# Fitting a nanobody to a nucleotidyl transferase domain

A surface that mixes oily side chains with charged ones poses a chemical problem: a binder must cover the hydrophobic parts without stranding the polar groups, which give up water when buried. Our target, a polymerase nucleotidyl transferase domain-containing protein from the Patescibacteria group, presents such a mixture across helices, strands and loops.

Target sequence: MTSAVSDYIQQFVFNLRASRIPFSQVILFGSHAKGKTHAWSDLDLCVVSDVFGEDFQKETILLTKLLPKGDMPVDIIPYSINSFSDKYDPLAKEIRETGVLVS

Starting nanobody: EVQLVESGGGLVQAGGSLRLSCAASGRTSSIYAMGWFRQAPGKERTFVARIDWDLGRTYYADSVKGRFTISRDNAKNTVYLQMNSLKPEDTAIYYCAALVFSSTGRFPDYWGQGTQVTVSS

Co-folded model of the target and the binder:
């Protein structure tokens, strides 16, 4: 993970805390976690929180508004604590197994 | 399901301009982002530009920054790629792509058929 990616993520986490949205984890996954950059996004982030799970689109938009301005395409996936633990969710499984906790 | 139809490709001389369009139909309310990839002969498909659907944030590959502009017409569910100062290395098949909210978020979920852009020297 480059210094620029790390700074970007830390600014996002700062914005998330300033917004007062409670969260338990912020996890980096996908190509940056594995060092690949040929995908649709350069950075994939997951935010785990008890307040998510009711409206995936609204929650995704809420988190996307907190992203710092930059040239790097970023995808954000909200998860509730319960849905993140779902053994039958292939994306949650991938994130748990290959992701890097960043907050 | 989302269907994507590209248009606007063609032959252009170096230094010229083209505008690509991609019309989305079907369950367009699920679209999270749209964008463009391109594939030159014998090469892997590579990222060109992306626009986030609701917030309008734009992103560009380094090779096209300052020359290409992605935009969206919400009323038409259409994205555009304005390509200026075209170079022979921009020659490729250009694919429209869409990411929907119910996906993994790692790769686009839907692709168009592609439109050829050829830039002659």
């Amino acid at each position: 993970m480059t210094s620029a990616v790390s700074d970007y993520i830390q600014q996002f986490v700062f914005n998330l805390r300033a917004s007062r949205i409670p969260f338990s984890q912020v996890i980096l996954f996908g190509s940056h976690a594995k060092g690949k950059t040929h995908a649709w996004s350069d950075l994939d982030l997951c935010v785990v929180s008890d307040v998510f799970g009711e409206d995936f689109q609204k929650e995704t938009i809420l988190l996307t508004k907190l992203l710092p301005k930059g040239d790097m395409p970023v995808d954000i996936i909200p998860y509730s604590i319960n849905s993140f633990s779902d053994k039958y969710d292939p994306l949650a499984k991938e994130i748990r197994e290959t992701g890097v906790l960043v907050s | 399901e989302v269907q994507l139809v590209e248009s606007g490709g063609g032959l252009v001389q170096a230094g010229g301009s083209l505008r690509l369009s991609c019309a989305a139909s079907g369950r367009t309310s699920s679209i999270y982002a749209m964008g463009w990839f391109r594939q030159a002969p014998g090469k892997e498909r590579t990222f060109v530009a992306r626009i986030d659907w609701d917030l309008g944030r734009t992103y560009y590959a380094d090779s096209v920054k300052g020359r290409f502009t992605i935009s969206r017409d919400n009323a038409k569910n259409t994205v555009y790629l304005q390509m200026n100062s075209l170079k022979p290395e921009d020659t490729a098949i250009y694919y429209c792509a869409a990411l929907v909210f119910s996906s993994t978020g790692r790769f686009p979920d839907y692709w168009g058929q592609g439109t050829q852009v050829t830039v002659s020297s």

Numbering is sequential along each chain rather than by an antibody scheme, and all mutations are in the binder. Every structure and outcome here is computed, with nothing measured at the bench. Each variant is built on and compared with the working design, the best so far. Initially that is the starting nanobody, which has no reliable predicted pose.

## 1. Arg57Thr/Arg106Trp

This variant's predicted affinity sinks below the working design's. It removes positive charge from both CDR2 and CDR3, substituting a small polar group and a large aromatic one. Neither version docks convincingly, so contacts cannot explain the loss.

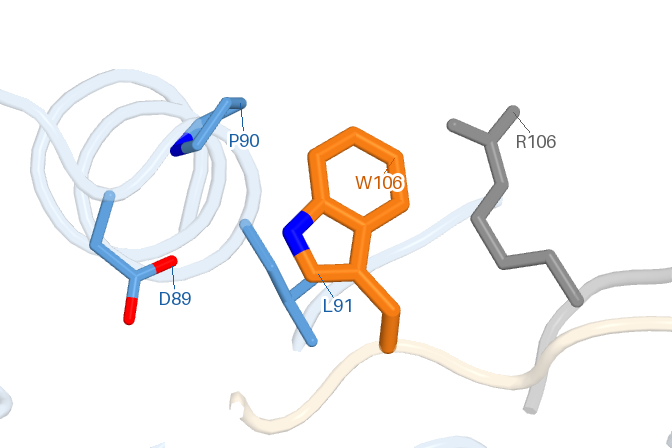
Arg106Trp near target Asp89, Pro90 and Leu91, with the old binder overlaid on the new pose; in close-ups, old side chains are gray, new ones orange and target residues blue. The close-ups each come from a single predicted structure, whose polar contacts are dashed; the discussion ignores those that don't recur across predictions.

## 2. Arg50Asn/Phe107Trp

The takeaway for this pair is that modelled binding deteriorates. A long cation in CDR2 becomes a short amide, and a CDR3 ring grows. The pose stays uncertain, and neither mutation can be singled out.

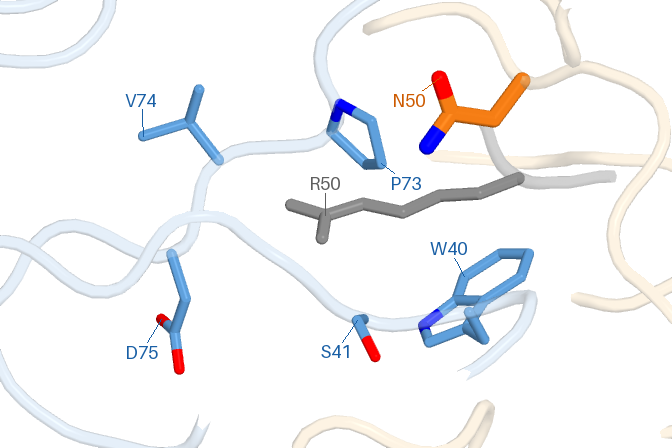
Arg50Asn with target Trp40, Ser41 and Asp75.

## 3. Leu99Phe/Arg106His

At a glance, these mutations seem to hurt predicted binding. Both put rings into CDR3, and histidine largely gives up arginine's charge. There is no dependable interface in which to judge their fit.

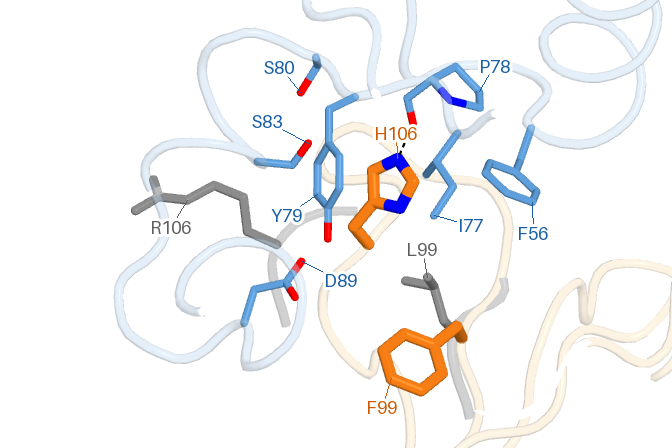
Leu99Phe and Arg106His near target Phe56, Ile77 and Tyr79, with the old binder overlaid on the new pose.

## 4. Tyr32His/Gly35Tyr

Between this variant and the working design, the computed advantage goes to the working design. In CDR1, one ring shrinks while another appears where there was no side chain. Replacing glycine can strain a fold, but the unresolved docking leaves the cause open.

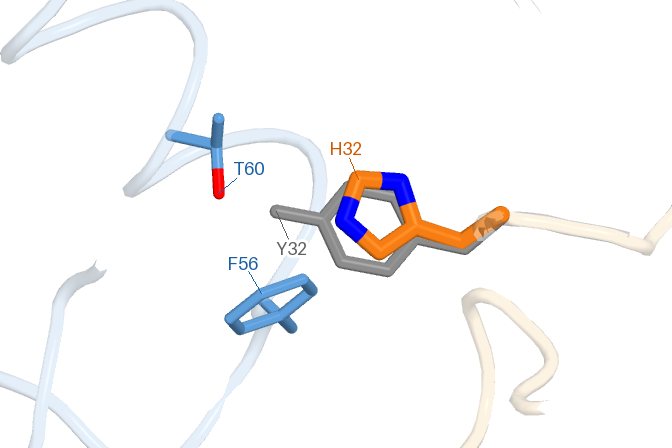
Tyr32His near target Phe56 and Thr60, with the old binder overlaid on the new pose.

## 5. Phe101Thr

Here Phe101Thr lowers predicted binding. Since it is the only mutation, we can infer that this CDR3 position prefers the hydrophobic ring to a small polar group, although the pose is too uncertain to name a partner.

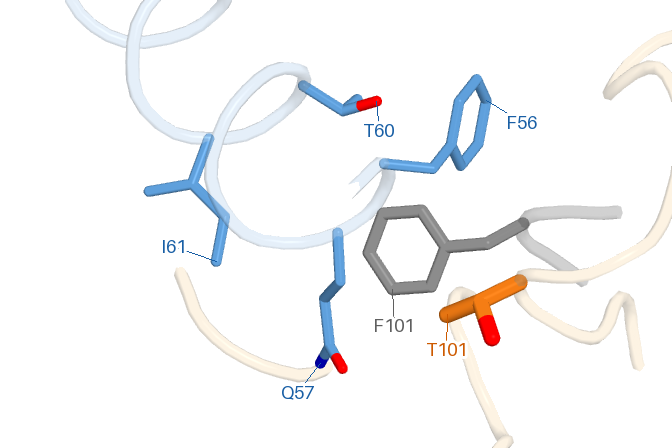
Phe101Thr with target Phe56, Gln57, Thr60 and Ile61.

## 6. Arg50Tyr/Asp52Ser

For this variant, the computed result is a loss relative to the working design. CDR2 exchanges a positive and a negative charge for hydroxyl-bearing side chains. No trustworthy contacts emerge to show why.

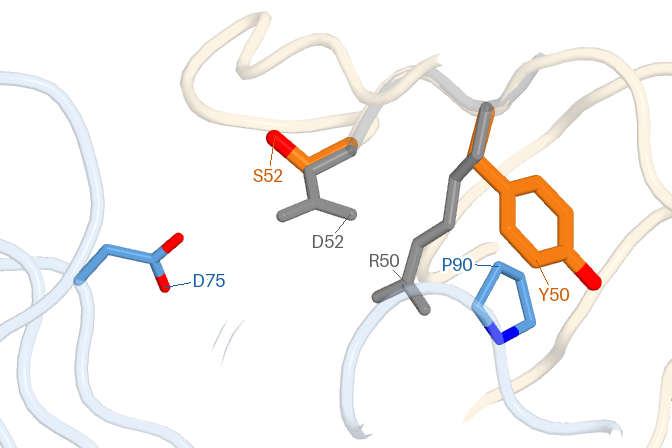
Arg50Tyr and Asp52Ser near target Asp75 and Pro90, with the old binder overlaid on the new pose.

## 7. Gly35Asp/Leu55Phe

This variant's affinity is expected to fall below the working design's. CDR1 gains an acid and CDR2 a larger hydrophobe. Both replacements of binder Gly35 accompany a loss, but each comes with another mutation and an uncertain pose.

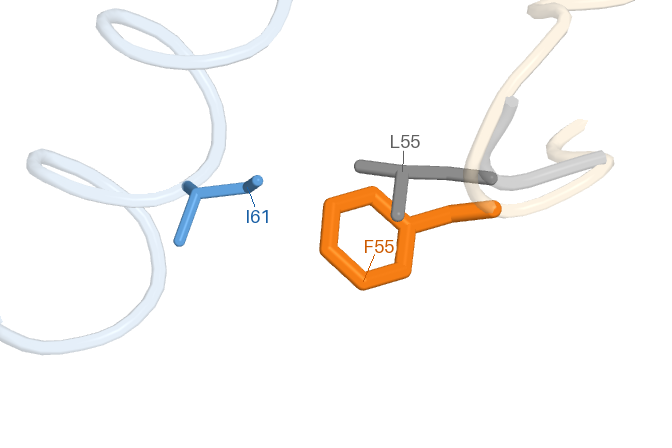
Leu55Phe near target Ile61, with the old binder overlaid on the new pose.

## 8. Arg50Gln/Ser102Arg

The upshot here is weaker predicted binding. Net charge is preserved, with an arginine leaving CDR2 and another entering CDR3. Placement may matter more than total charge, though the model offers no settled interface to confirm it.

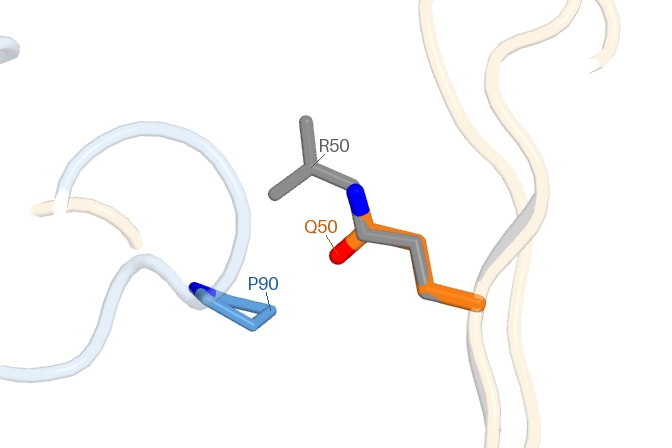
Arg50Gln near target Pro90, with the old binder overlaid on the new pose.

## 9. Arg50Ile

On its own, Arg50Ile appears to harm modelled binding. Isoleucine is branched and hydrophobic, without arginine's reach, charge or hydrogen-bond donors. The docking remains unreliable, but this isolated mutation suggests that the binder's Arg50 is worth keeping.

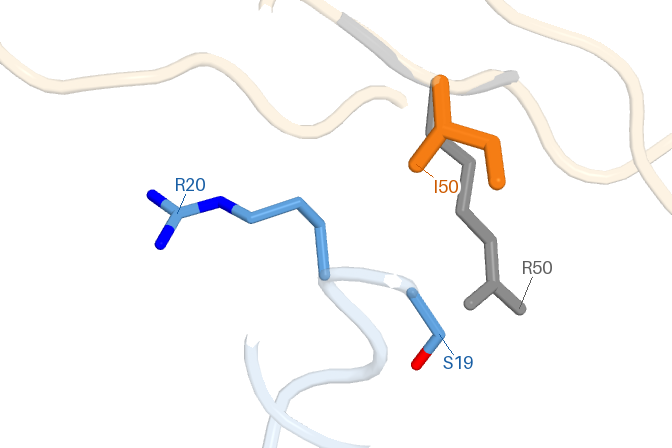
Arg50Ile near target Ser19 and Arg20, with the old binder overlaid on the new pose.

## 10. Phe101Ser/Gly105Tyr

Set against this variant, the working design holds the predicted advantage. CDR3 loses a ring at one position and gains one at another. The result agrees with Phe101Thr, although the tyrosine could also contribute, and no firm pose separates them.

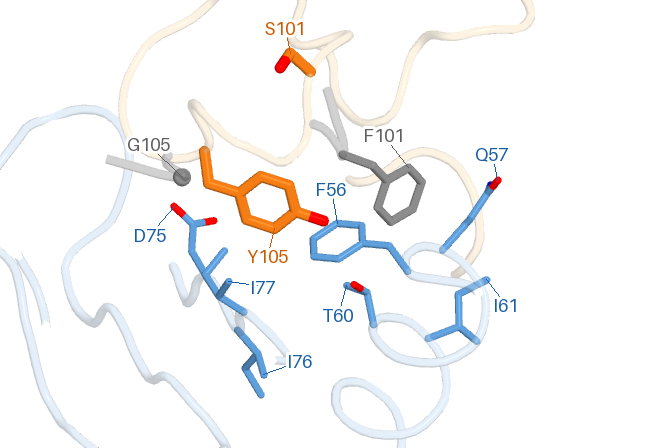
Phe101Ser and Gly105Tyr with target Phe56, Thr60, Ile61 and Ile77.

## 11. Arg50Gln/Gly105Asp

Together these mutations reduce computed binding. Removing a CDR2 cation and adding a CDR3 acid makes the binder more negative, which might suit acidic target patches poorly. Without a credible pose, that is conjecture.

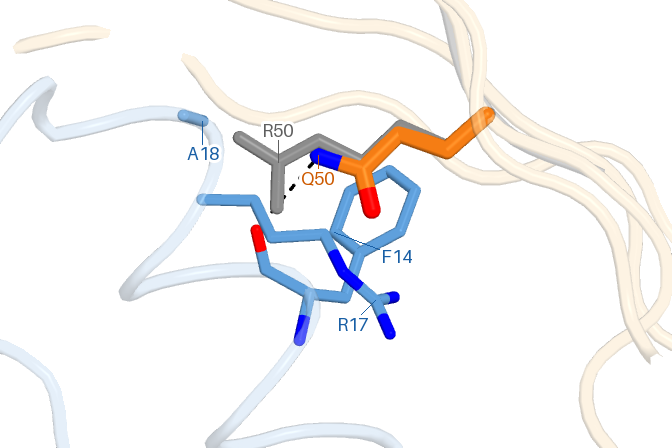
Arg50Gln near target Phe14, Arg17 and Ala18, with the old binder overlaid on the new pose.

## 12. Leu99Lys/Gly105Pro

The predicted result for this pair is a gain, and it becomes the working design. A well-defined pose now appears. In CDR3, Lys99 lies against target Trp40, while Pro105 rests on target Phe29 and Leu91.

Lysine's long hydrocarbon stem can cover an aromatic face while leaving its charge exposed. Proline supplies a compact hydrophobic ring and restricts the backbone, perhaps steadying the loop. The mutations arrive together, so neither earns sole credit.

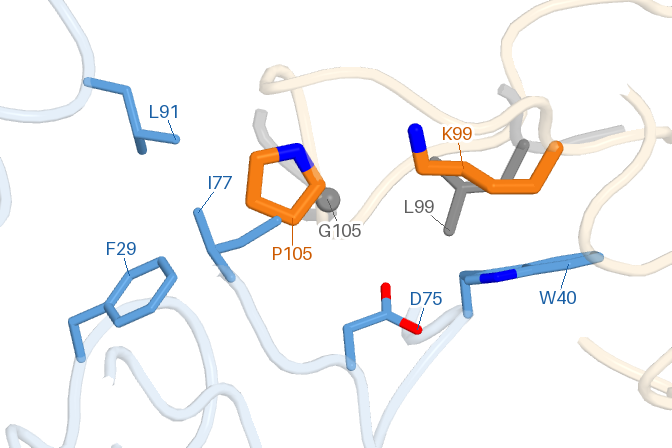
Leu99Lys and Gly105Pro with target Phe29, Trp40, Asp75 and Leu91.

## 13. Arg106Asn

This variant's predicted affinity stays about level with the working design's. In CDR3, Arg106 packs against target Asp44, forms a salt bridge with target Glu94 and hydrogen-bonds through its backbone to target Asp75. Asn106 instead makes a main-chain hydrogen bond with target Trp40 and hydrogen-bonds to target Ser41 and Asp44. Elsewhere, binder Lys65 loses its salt bridge to target Asp71.

One polar network apparently substitutes for another, suggesting that the positive charge at position 106 is dispensable. The mutation is not carried forward.

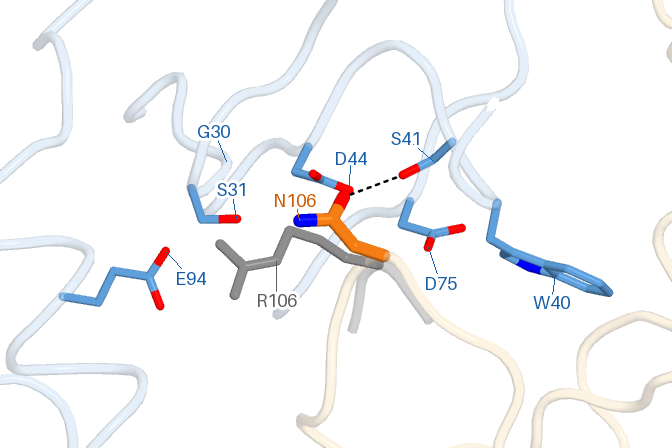
Arg106Asn with target Trp40, Ser41, Asp44, Asp75 and Glu94.

## 14. Val100Leu/Arg106Gly

The takeaway here is that modelled binding improves, and both CDR3 mutations are kept. Position 100 makes no lasting target contact as either valine or leucine. Gly106 gives up arginine's contacts with target Asp44 and Glu94, retains the backbone bond to target Asp75 and adds a main-chain bond with target Trp40. Binder Phe47 also settles against that tryptophan, while binder Arg50 loses a hydrogen bond to the backbone of target Val74.

Glycine may let the loop approach closely and bond through its backbone. Leucine could still help indirectly by shaping the loop.

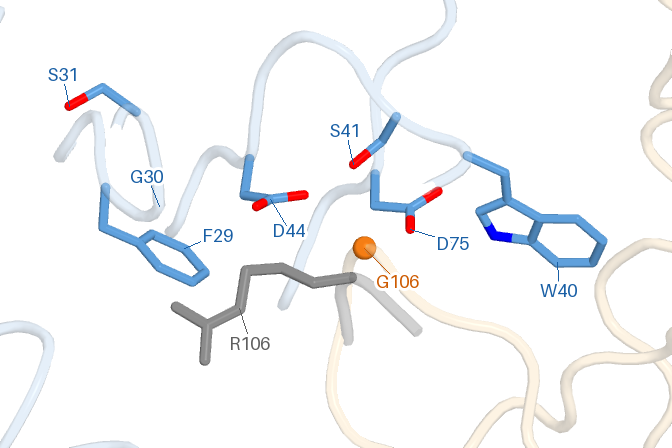
Arg106Gly with target Trp40, Ser41, Asp44 and Asp75.

## 15. Pro108Ser

This mutation seems to help predicted binding greatly, and it joins the working design. In CDR3, Pro108 packs against target Trp40, whereas Ser108 has no persistent target contact.

The interface rearranges around it. Binder Ala97 now meets target Trp40, binder Arg57 lies along target Lys69, and binder Pro105 shifts from target Phe29 to Phe56. Binder Phe47 leaves target Trp40, and binder Tyr32 loses its hydrogen bond to target Asp75. Releasing proline's backbone constraint plausibly lets CDR3 seat better: a residue can touch the target and still hold its neighbours back.

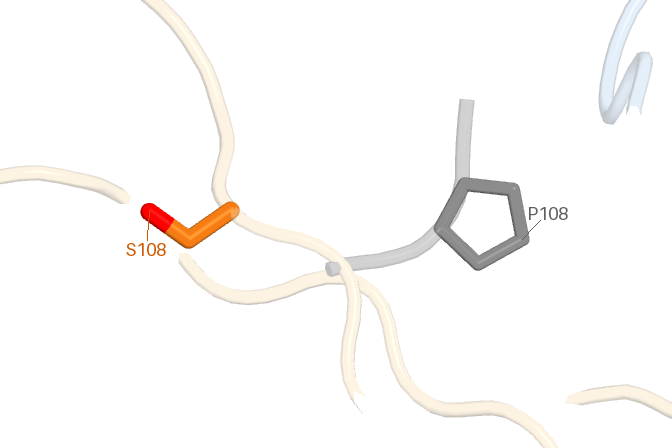
Pro108Ser, with the old binder overlaid on the new pose and no target residue close enough to draw.

## 16. Arg50Lys/Ala97Leu

In this comparison, the predicted advantage lies with the working design. Lys50 preserves the salt bridge to target Asp75 and the packing on target Trp40, but loses arginine's hydrogen bond to the Trp40 backbone. Leu97 touches the same tryptophan, as alanine does.

Binder Tyr32 gains contacts with target Asp75, and binder Phe47 with target Pro73. However, binder Ser29, Glu44 and Arg57 lose contacts with target Gln57, Thr37 and Lys69, respectively. Lysine may lack the bonding geometry of arginine's guanidinium, or leucine's bulk may displace the interface. Neither is kept.

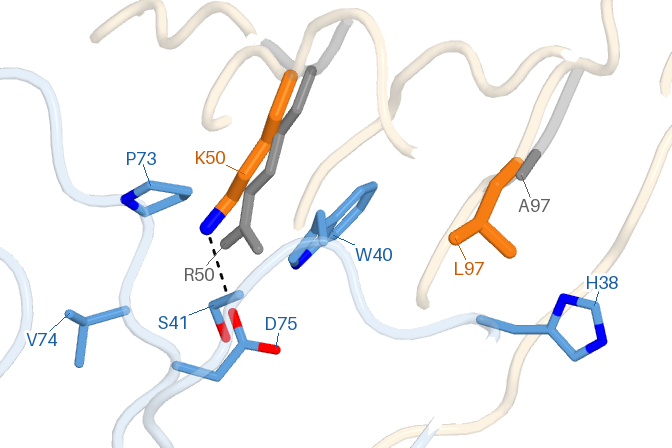
Arg50Lys and Ala97Leu with target His38, Trp40 and Asp75.

## 17. Ala98Met

Here Ala98Met keeps computed binding roughly steady. Both side chains at this CDR3 position only graze target Trp40, so the extra length apparently finds little to cover. Binder Tyr32 gains packing and a hydrogen bond with target Asp75, while binder Arg57 leaves target Lys69. Alanine stays.

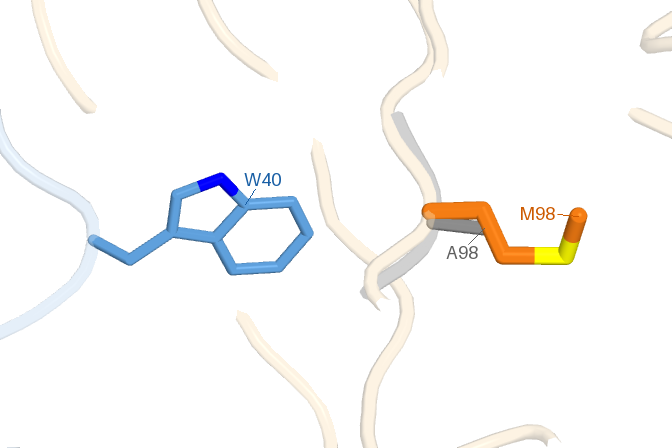
Ala98Met beside target Trp40.

## What this target wants

The best design is variant 15, carrying Leu99Lys/Val100Leu/Gly105Pro/Arg106Gly/Pro108Ser. It has a confidently modelled interface and is predicted to bind far better than the start.

Final nanobody: EVQLVESGGGLVQAGGSLRLSCAASGRTSSIYAMGWFRQAPGKERTFVARIDWDLGRTYYADSVKGRFTISRDNAKNTVYLQMNSLKPEDTAIYYCAAKLFSSTPGFSDYWGQGTQVTVSS

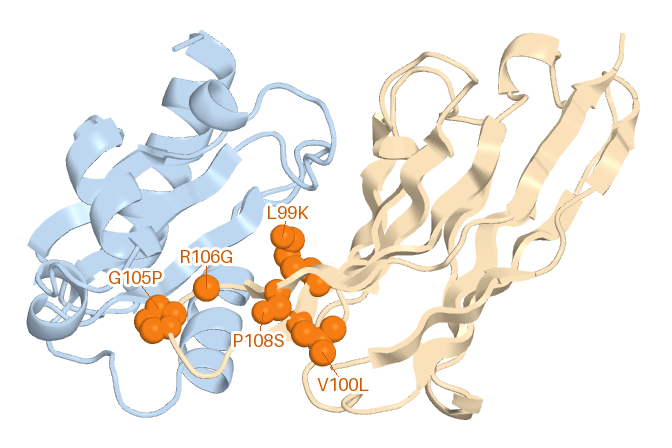
The final complex, with the target pale blue, the binder pale orange and side chains that differ from the start shown as orange spheres.

The predictions favor surrounding target Trp40 with small, aromatic and long side chains: binder Ala33, Ala97, Phe37, Arg50 and Lys99. Arginine looks well suited to position 50, where it also bonds to the Trp40 backbone and pairs with target Asp75. Framework residues extend this patch, with binder Glu44 on target Thr37 and binder Arg45 on target His38.

They also favor hydrophobic rings around target Phe56, supplied by binder Phe101, Pro105 and Phe107, which between them reach target Thr60, Ile61, Ile77 and Tyr79. Alongside, binder Leu55 covers target Thr64 and Lys65, binder Tyr59 lies on target Asp71 through Pro73, and binder Lys65 forms a salt bridge with target Asp71.

In CDR3, the predictions favor serine over proline at 108 and accommodate glycine at 106, while methionine at 98 adds nothing evident. They argue against replacing binder Arg50 or putting a small polar residue at 101, although much of that evidence comes from paired mutations or uncertain poses.